Q: The target is a bacterial CheW-like domain-containing protein: MDAAKTFDVLLFTSGDYLWGVDVHFINSVKWGVGSSEFIPLKNQTVKSILGVPSRFGLKLGEAIIPVVPFVGNNDPFGYDSFQGAVIFFREVPEPFGLLADQINGTESLMIREQIRPVPLHLKRVFSGKNIWAIAEAEGGLAYLFEPVYEPEKNKSHADHKKLPE

The starting binder is this nanobody: QVQLVESGGGLVQAGGSLRLSCAASGFSIRHYFVHWYRQAPGKEREWVAAIEVFLGSTHYADSVKGRFTISRDNAKNTVYLQMNSLKPEDTAVYYCNVNRYSGGDSTISYWGQGTQVTVSA

A model of the two together, with the target as the first chain:
Amino acid sequence: MDAAKTFDVLLFTSGDYLWGVDVHFINSVKWGVGSSEFIPLKNQTVKSILGVPSRFGLKLGEAIIPVVPFVGNNDPFGYDSFQGAVIFFREVPEPFGLLADQINGTESLMIREQIRPVPLHLKRVFSGKNIWAIAEAEGGLAYLFEPVYEPEKNKSHADHKKLPE
Amino acid sequence: QVQLVESGGGLVQAGGSLRLSCAASGFSIRHYFVHWYRQAPGKEREWVAAIEVFLGSTHYADSVKGRFTISRDNAKNTVYLQMNSLKPEDTAVYYCNVNRYSGGDSTISYWGQGTQVTVSA
Repeated sequence: MDAAKTFDVLLFTSGDYLWGVDVHFINSVKWGVGSSEFIPLKNQTVKSILGVPSRFGLKLGEAIIPVVPFVGNNDPFGYDSFQGAVIFFREVPEPFGLLADQINGTESLMIREQIRPVPLHLKRVFSGKNIWAIAEAEGGLAYLFEPVYEPEKNKSHADHKKLPE
Repeated sequence: QVQLVESGGGLVQAGGSLRLSCAASGFSIRHYFVHWYRQAPGKEREWVAAIEVFLGSTHYADSVKGRFTISRDNAKNTVYLQMNSLKPEDTAVYYCNVNRYSGGDSTISYWGQGTQVTVSA
């Protein structure tokens, strides 16, 4: 281990971009996932960093875990077309899986040498992705995000956690 | 220098077991996917199993699920393939591959020389 502060990230590809997330948040990864493995969910809005309702889940052990797209596209849950990977998160309010095109391994990032602040315009472009930095990773520039649940996102009126203002 | 060395192959009767090892030197495998492939005479190379070494997540080909188990020992920089209930159809040269990507080949890919597994009827 070097003398500088580091942290380990999982790298993955989604929507022609390289992304990274602290391995601390990750429960497990699954790859080689095709659309035939998706299980329809009944009319449920799953809280996620994306605010996107999940219409499908995947089995993880005994549980069916909602999955959501990361980089938006026209039909990320098309039964005939998805082939990729899923990142299952822990240390989040509700378990969920994030769809990825490919898992690109892990890397120990040296904070002072490899991590840069996010330019303001990129924060606006990716505002729903909760990015906090960019990194000079082995495969190129990676956008680092946290898979935390966005507070103050739209919730059903039956859930008033937002209202204790 | 980077090296991958497979070991543990041999001749075994059907129904028997073998444990293959893939030992890496010159780099740490902890940030990589480690795959096992096999190639029988006259056939194309076939993917068998993989592990994402950091998290320990595993994936298996349907033909080996329930019979083969991939694992790692980070202290020894080594990945194992425990093969149980072996069948003659498992006869092949088994190759270890270290790769950054879940989906297969990347620009950074290392291969071992292979170890022969022969399962007699």

A: Every structure and change in binding described here is a computed prediction, not a measurement.

Q: With residues numbered sequentially along each chain, what does the binder edit S102Y/G103S do?

A: In CDR3, S102 rests against target W31 and I103 and hydrogen-bonds to the I103 backbone, while G103 grazes target Q102. The pair is predicted to diminish binding sharply. No reliable complex emerges. Tyrosine may be too large for the serine's place, though either edit could be responsible.

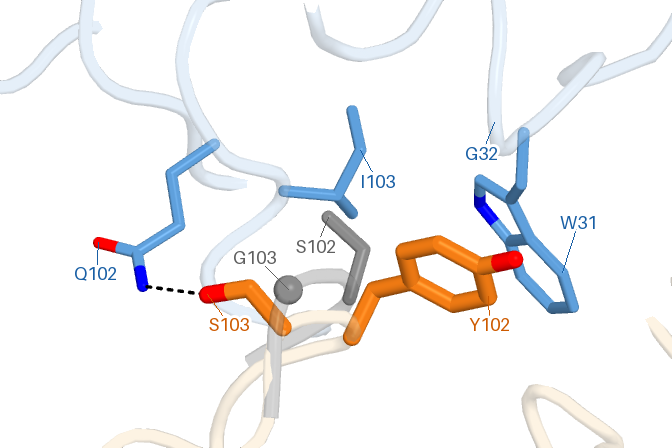
S102Y/G103S beside target W31, Q102 and I103, with old side chains gray, new ones orange and target residues blue. Each close-up shows one of several predicted models, with close polar atoms joined by dashes; only those that persist from model to model count as bonds in the text.

Q: What about H59S, in CDR2?

A: H59 lies against target W31 and hydrogen-bonds to its backbone. Serine is predicted to boost binding, so this variant becomes the baseline. S59 still touches W31 but lacks the hydrogen bond, suggesting that a small side chain fits more comfortably beside the tryptophan.

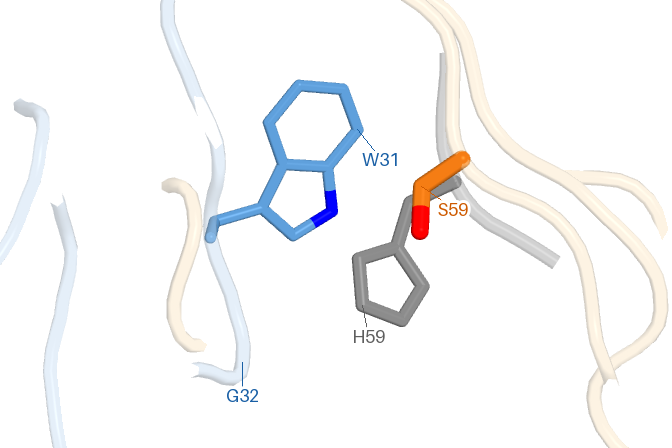
H59S beside target W31 and G32.

Q: With S59 in place, how does I51F fare?

A: I51, in CDR2, only brushes target W31. The edit is predicted to diminish binding greatly. The binder has no dependable placement, and so faint a contact doesn't explain why. Perhaps the ring disturbs the nanobody's own packing.

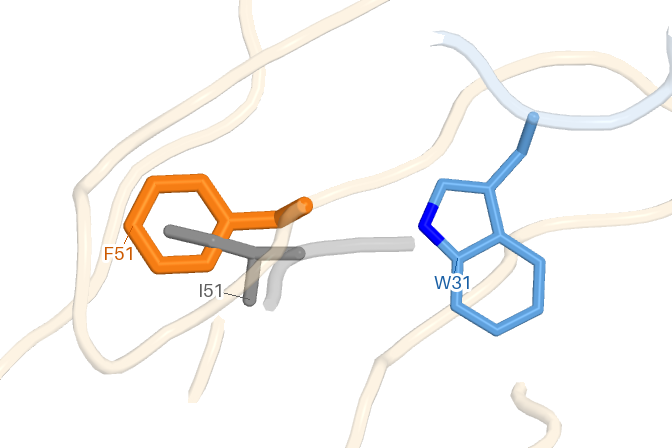
I51F near target W31.

Q: And I51L/L55P/S102R?

A: I51 skims target W31, CDR2's L55 covers target I26 and V29, and S102 meets target W31 and I103. Together the edits are predicted to diminish binding severely, with no credible complex. Proline could bend CDR2, or arginine could crowd the space beside W31, but their effects can't be separated.

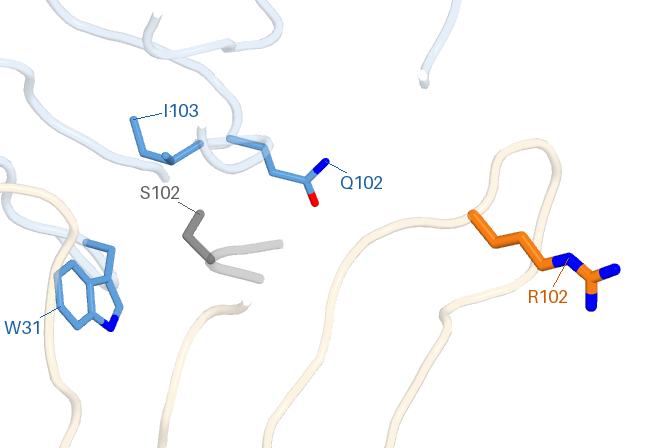
S102R, superimposed on the baseline's pose, with target W31, Q102 and I103.

Q: What happens with A50V/L55R/S57W, all in CDR2?

A: A50 touches target W31, and L55 touches target I26 and V29. S57 contacts both V29 and W31 and hydrogen-bonds to the V29 backbone. Predicted binding diminishes steeply, and the new contacts are uncertain. Added bulk and a charge may be hard to accommodate on this hydrophobic patch.

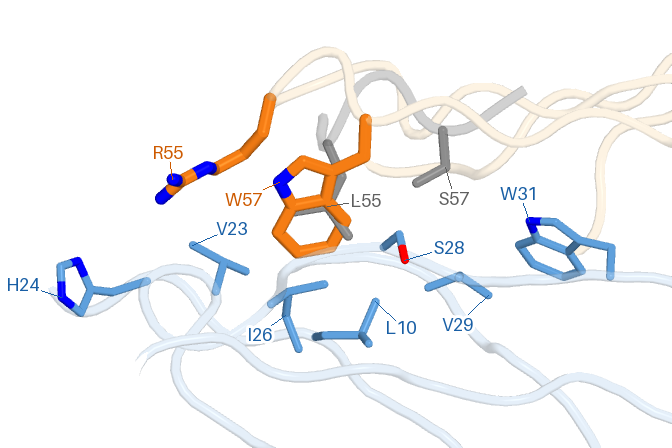
L55R/S57W among target V23, I26, V29 and W31.

Q: How about F54L/R100K/G103R?

A: CDR2's F54 sits against target D8, V23 and T106. In CDR3, R100 hydrogen-bonds to the backbone of target N104 and T106 and forms salt bridges with E107 and E138, while the binder's G103 has no lasting contact. This combination is predicted to boost binding and becomes the baseline.

L54 keeps the same partners, and L55 gains target V23. K100 retains the links to target E138 and T106 and lies along G105, bonded backbone to backbone. R103 leans on target Q102 and hydrogen-bonds to the backbone of Q83 and D101. Arginine's reach may help, but no edit can be credited alone.

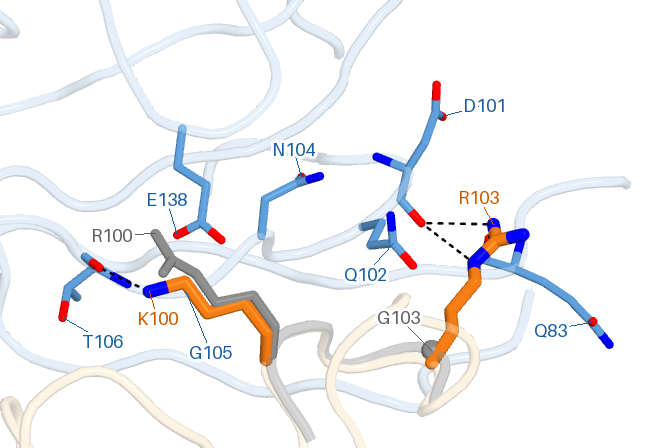
R100K/G103R with target Q83, D101, Q102, G105, T106 and E138.

Q: What does S59H/S102F do from there?

A: Both serines touch target W31, and S102 also bonds to the backbone of target I103. Replacing them is predicted to diminish binding heavily. No trustworthy arrangement results, possibly because rings crowd the tryptophan where serines fit.

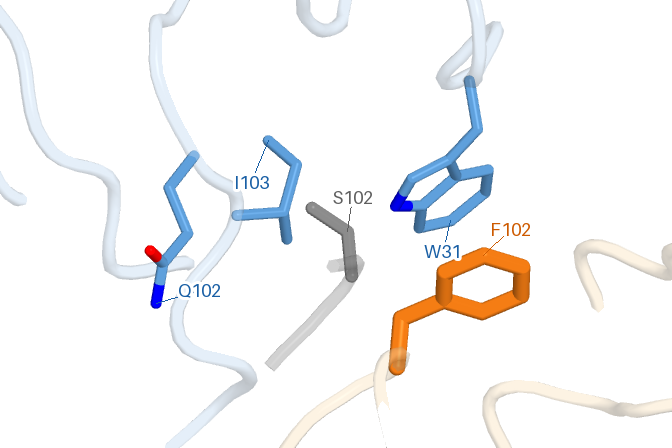
S102F beside target W31, Q102 and I103.

Q: And E52Y/K100Y/S102I?

A: CDR2's E52 touches target W31, K100 engages target G105, T106 and E138, and S102 holds target W31 and I103. The variant is predicted to diminish binding greatly and cannot be placed with confidence. Tyrosine can't reproduce lysine's salt bridge, although extra bulk at 52 or 102 could matter as much.

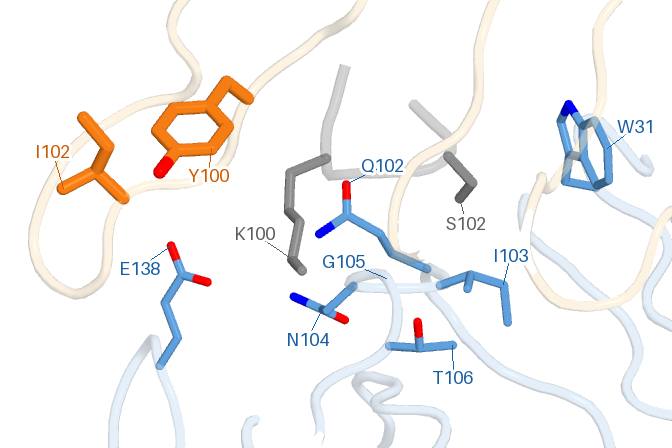
K100Y/S102I, overlaid on the baseline's pose, with target W31, I103, G105, T106 and E138.

Q: What about Y32A/S59H/S102F?

A: Y32, in CDR1, has no stable target contact. The serines both meet target W31, with S102 also bonded to I103. Binding is predicted to diminish sharply, and the complex is unresolved. Removing the tyrosine ring evidently doesn't rescue the other two edits.

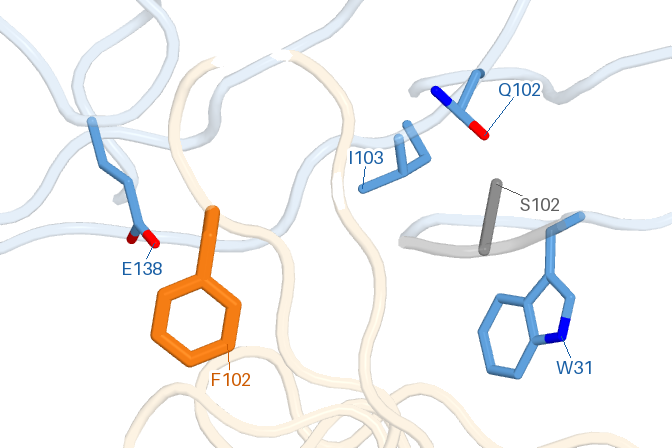
S102F, mapped onto the baseline's pose, with target W31, Q102, I103 and E138.

Q: What does S59H do alone?

A: S59 rests against target W31. Restoring histidine is predicted to diminish binding strongly. H59 keeps that contact and even regains the hydrogen bond to the W31 backbone, so the contacts don't explain the loss. Still, the swap favors serine in both directions: an extra hydrogen bond need not mean a better design.

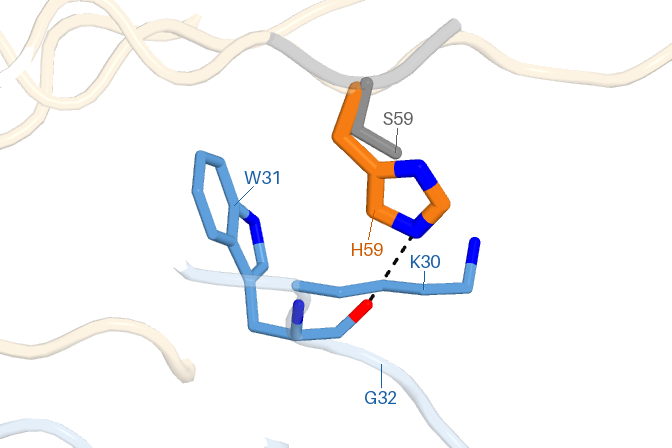
S59H beside target K30, W31 and G32.

Q: How does E52L/S102F fare?

A: E52 and S102 both touch target W31, and S102 bonds to target I103. This pair is predicted to diminish binding. L52 stays against W31, while F102 meets target W31 and G32 but gives up I103. Packing is also lost between binder L55, K100 and R103 and target V29, G105 and Q102, respectively. The ring may fit only by loosening the surrounding interface.

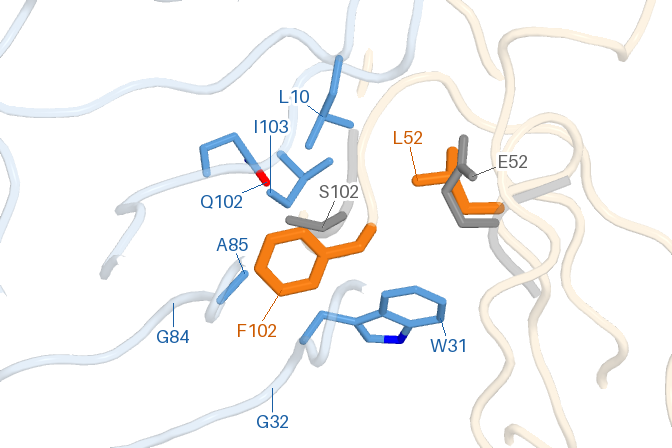
E52L/S102F among target L10, W31, G32 and I103.

Q: And S102F by itself?

A: It replaces the serine that touches target W31 and bonds to I103. Predicted binding diminishes drastically, with no convincing complex. This isolates phenylalanine as a poor fit here, probably through its size and missing hydroxyl. It also suggests that E52L softens the damage in the previous variant.

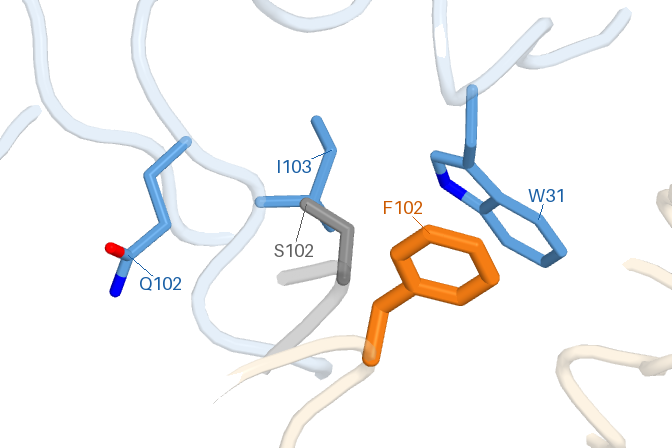
S102F with target W31, Q102 and I103.

Q: What happens with L54W?

A: L54 contacts target D8, V23 and T106. Tryptophan is predicted to diminish binding. It keeps T106 but trades the others for target L10, I103 and G105. Binder H31 loses a hydrogen bond to target S108, and L55 loses target V29, so the large ring may settle in at its neighbors' expense.

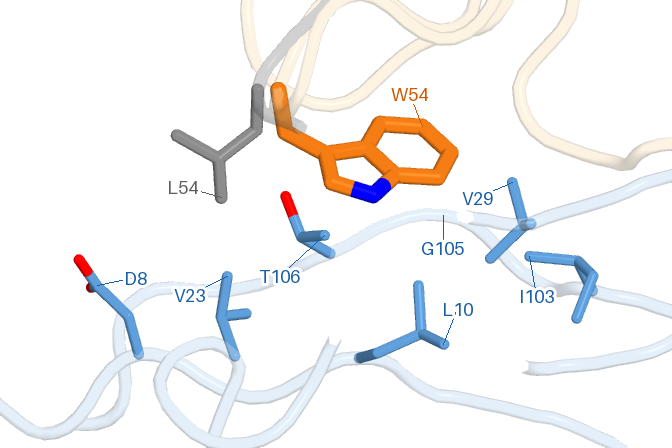
L54W among target D8, L10, V23, I103, G105 and T106.

Q: How about Y32A/E52L?

A: Y32 has no persistent target partner, and E52 lies against target W31. The edits are predicted to boost binding, making this the baseline. The binder shifts: L52 now nestles against target L10, V29 and G105, which A32 just grazes. Binder H35 and framework W47 gain target W31, with W47 also reaching G32. Meanwhile, L55 lets go of target V29, and K100 of target G105. Leucine plausibly suits this nonpolar patch better than charged glutamate, but Y32A may contribute too.

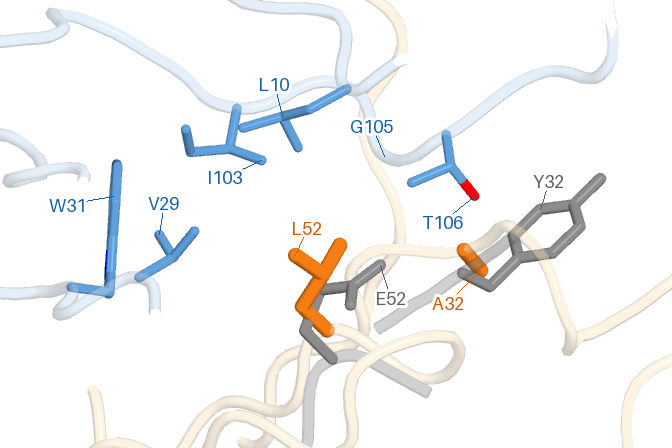
Y32A/E52L with target L10, V29, W31 and G105.

Q: What does R30Y do on that baseline?

A: R30, in CDR1, now only skims target D8 and T106. Predicted binding is essentially unchanged, and the baseline stays. Y30 skims the same residues, consistent with a peripheral position, although binder Y101 loses target T13 and R103 loses a hydrogen bond to target Y143.

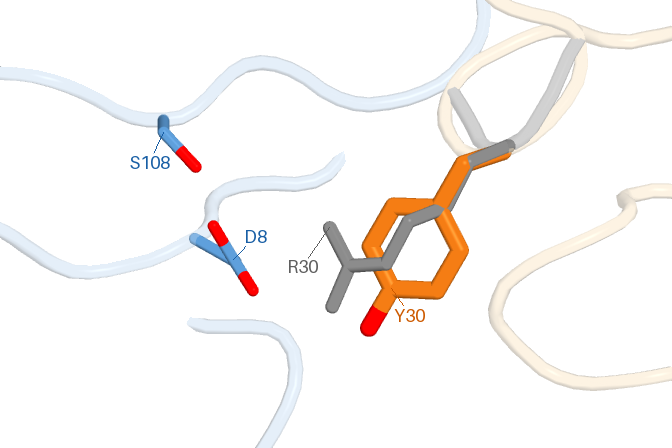
R30Y near target D8 and S108.

Q: And L52N/S102A?

A: L52 sits against target L10, V29 and G105, while S102, since the shift, touches target G139. The variant is predicted to diminish binding severely and has no reliable placement. Polar asparagine may be ill suited to leucine's hydrophobic site, though losing the serine hydroxyl could also matter.

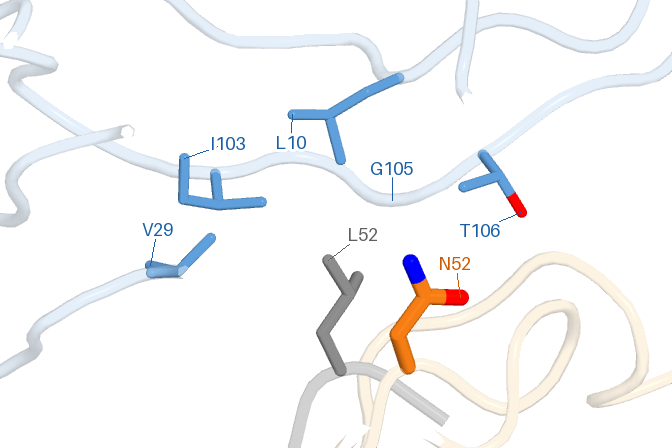
L52N among target L10, V29 and G105.

Q: What about F33S/L54P/S59R?

A: CDR1's F33 covers target W31 and I103, L54 meets target D8 and T106, and S59 touches target W31, now bonding to its backbone too. These edits are predicted to diminish binding greatly, leaving the contacts undetermined. Lost aromatic packing, a proline-strained loop and crowding by arginine are all possible causes.

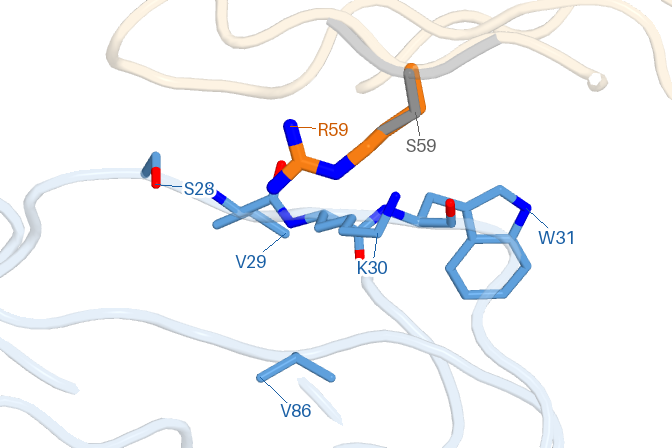
S59R, placed on the baseline's pose, with target V29, K30 and W31.

Q: Which design comes out best overall?

A: The one carrying Y32A/E52L/F54L/H59S/R100K/G103R. Together these edits are predicted to boost binding greatly over the start, with a confidently modelled interface.

Its sequence is: QVQLVESGGGLVQAGGSLRLSCAASGFSIRHAFVHWYRQAPGKEREWVAAILVLLGSTSYADSVKGRFTISRDNAKNTVYLQMNSLKPEDTAVYYCNVNKYSRGDSTISYWGQGTQVTVSA

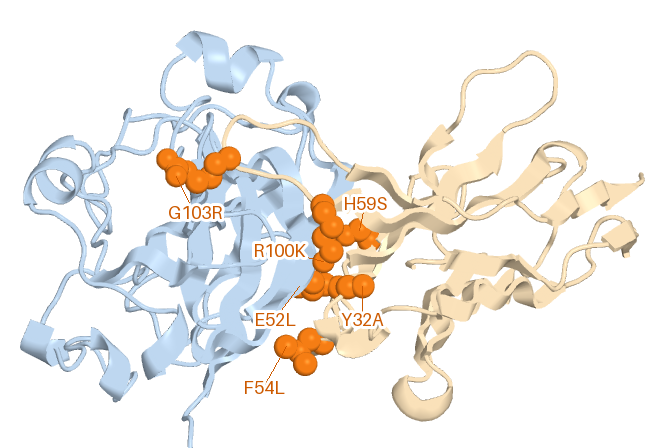
The whole final complex, with the target pale blue, the binder pale orange and side chains that differ from the start as orange spheres.

Q: What does this target want from a binder?

A: The predictions favor surrounding target W31 with rings at binder F33, H35 and W47 and small side chains at A50 and S59. They favor leucines nearby: L52 on target L10, V29 and G105, L54 on target D8 and T106, and L55 on target I26.

Polar contacts complete the modelled interface. Binder H31 hydrogen-bonds to target T106, S57 to the backbone of target V29, and G104 to that of target D16. Aromatic Y101 spans target T13 and Q102 through N104. Long, positive side chains suit 100 and 103, with K100 pairing with target E138 and R103 reaching target L141 and Y143. Several of these positions are never varied, or change only alongside others, so their preferences are inferred.

The single edits argue most clearly against histidine at 59, tryptophan at 54 and phenylalanine at 51 or 102, and every variant that replaces S102 is predicted to diminish binding. More tentatively, the predictions favor keeping proline out of CDR2, keeping 52 and 55 nonpolar, and adding no bulk where small residues face target W31.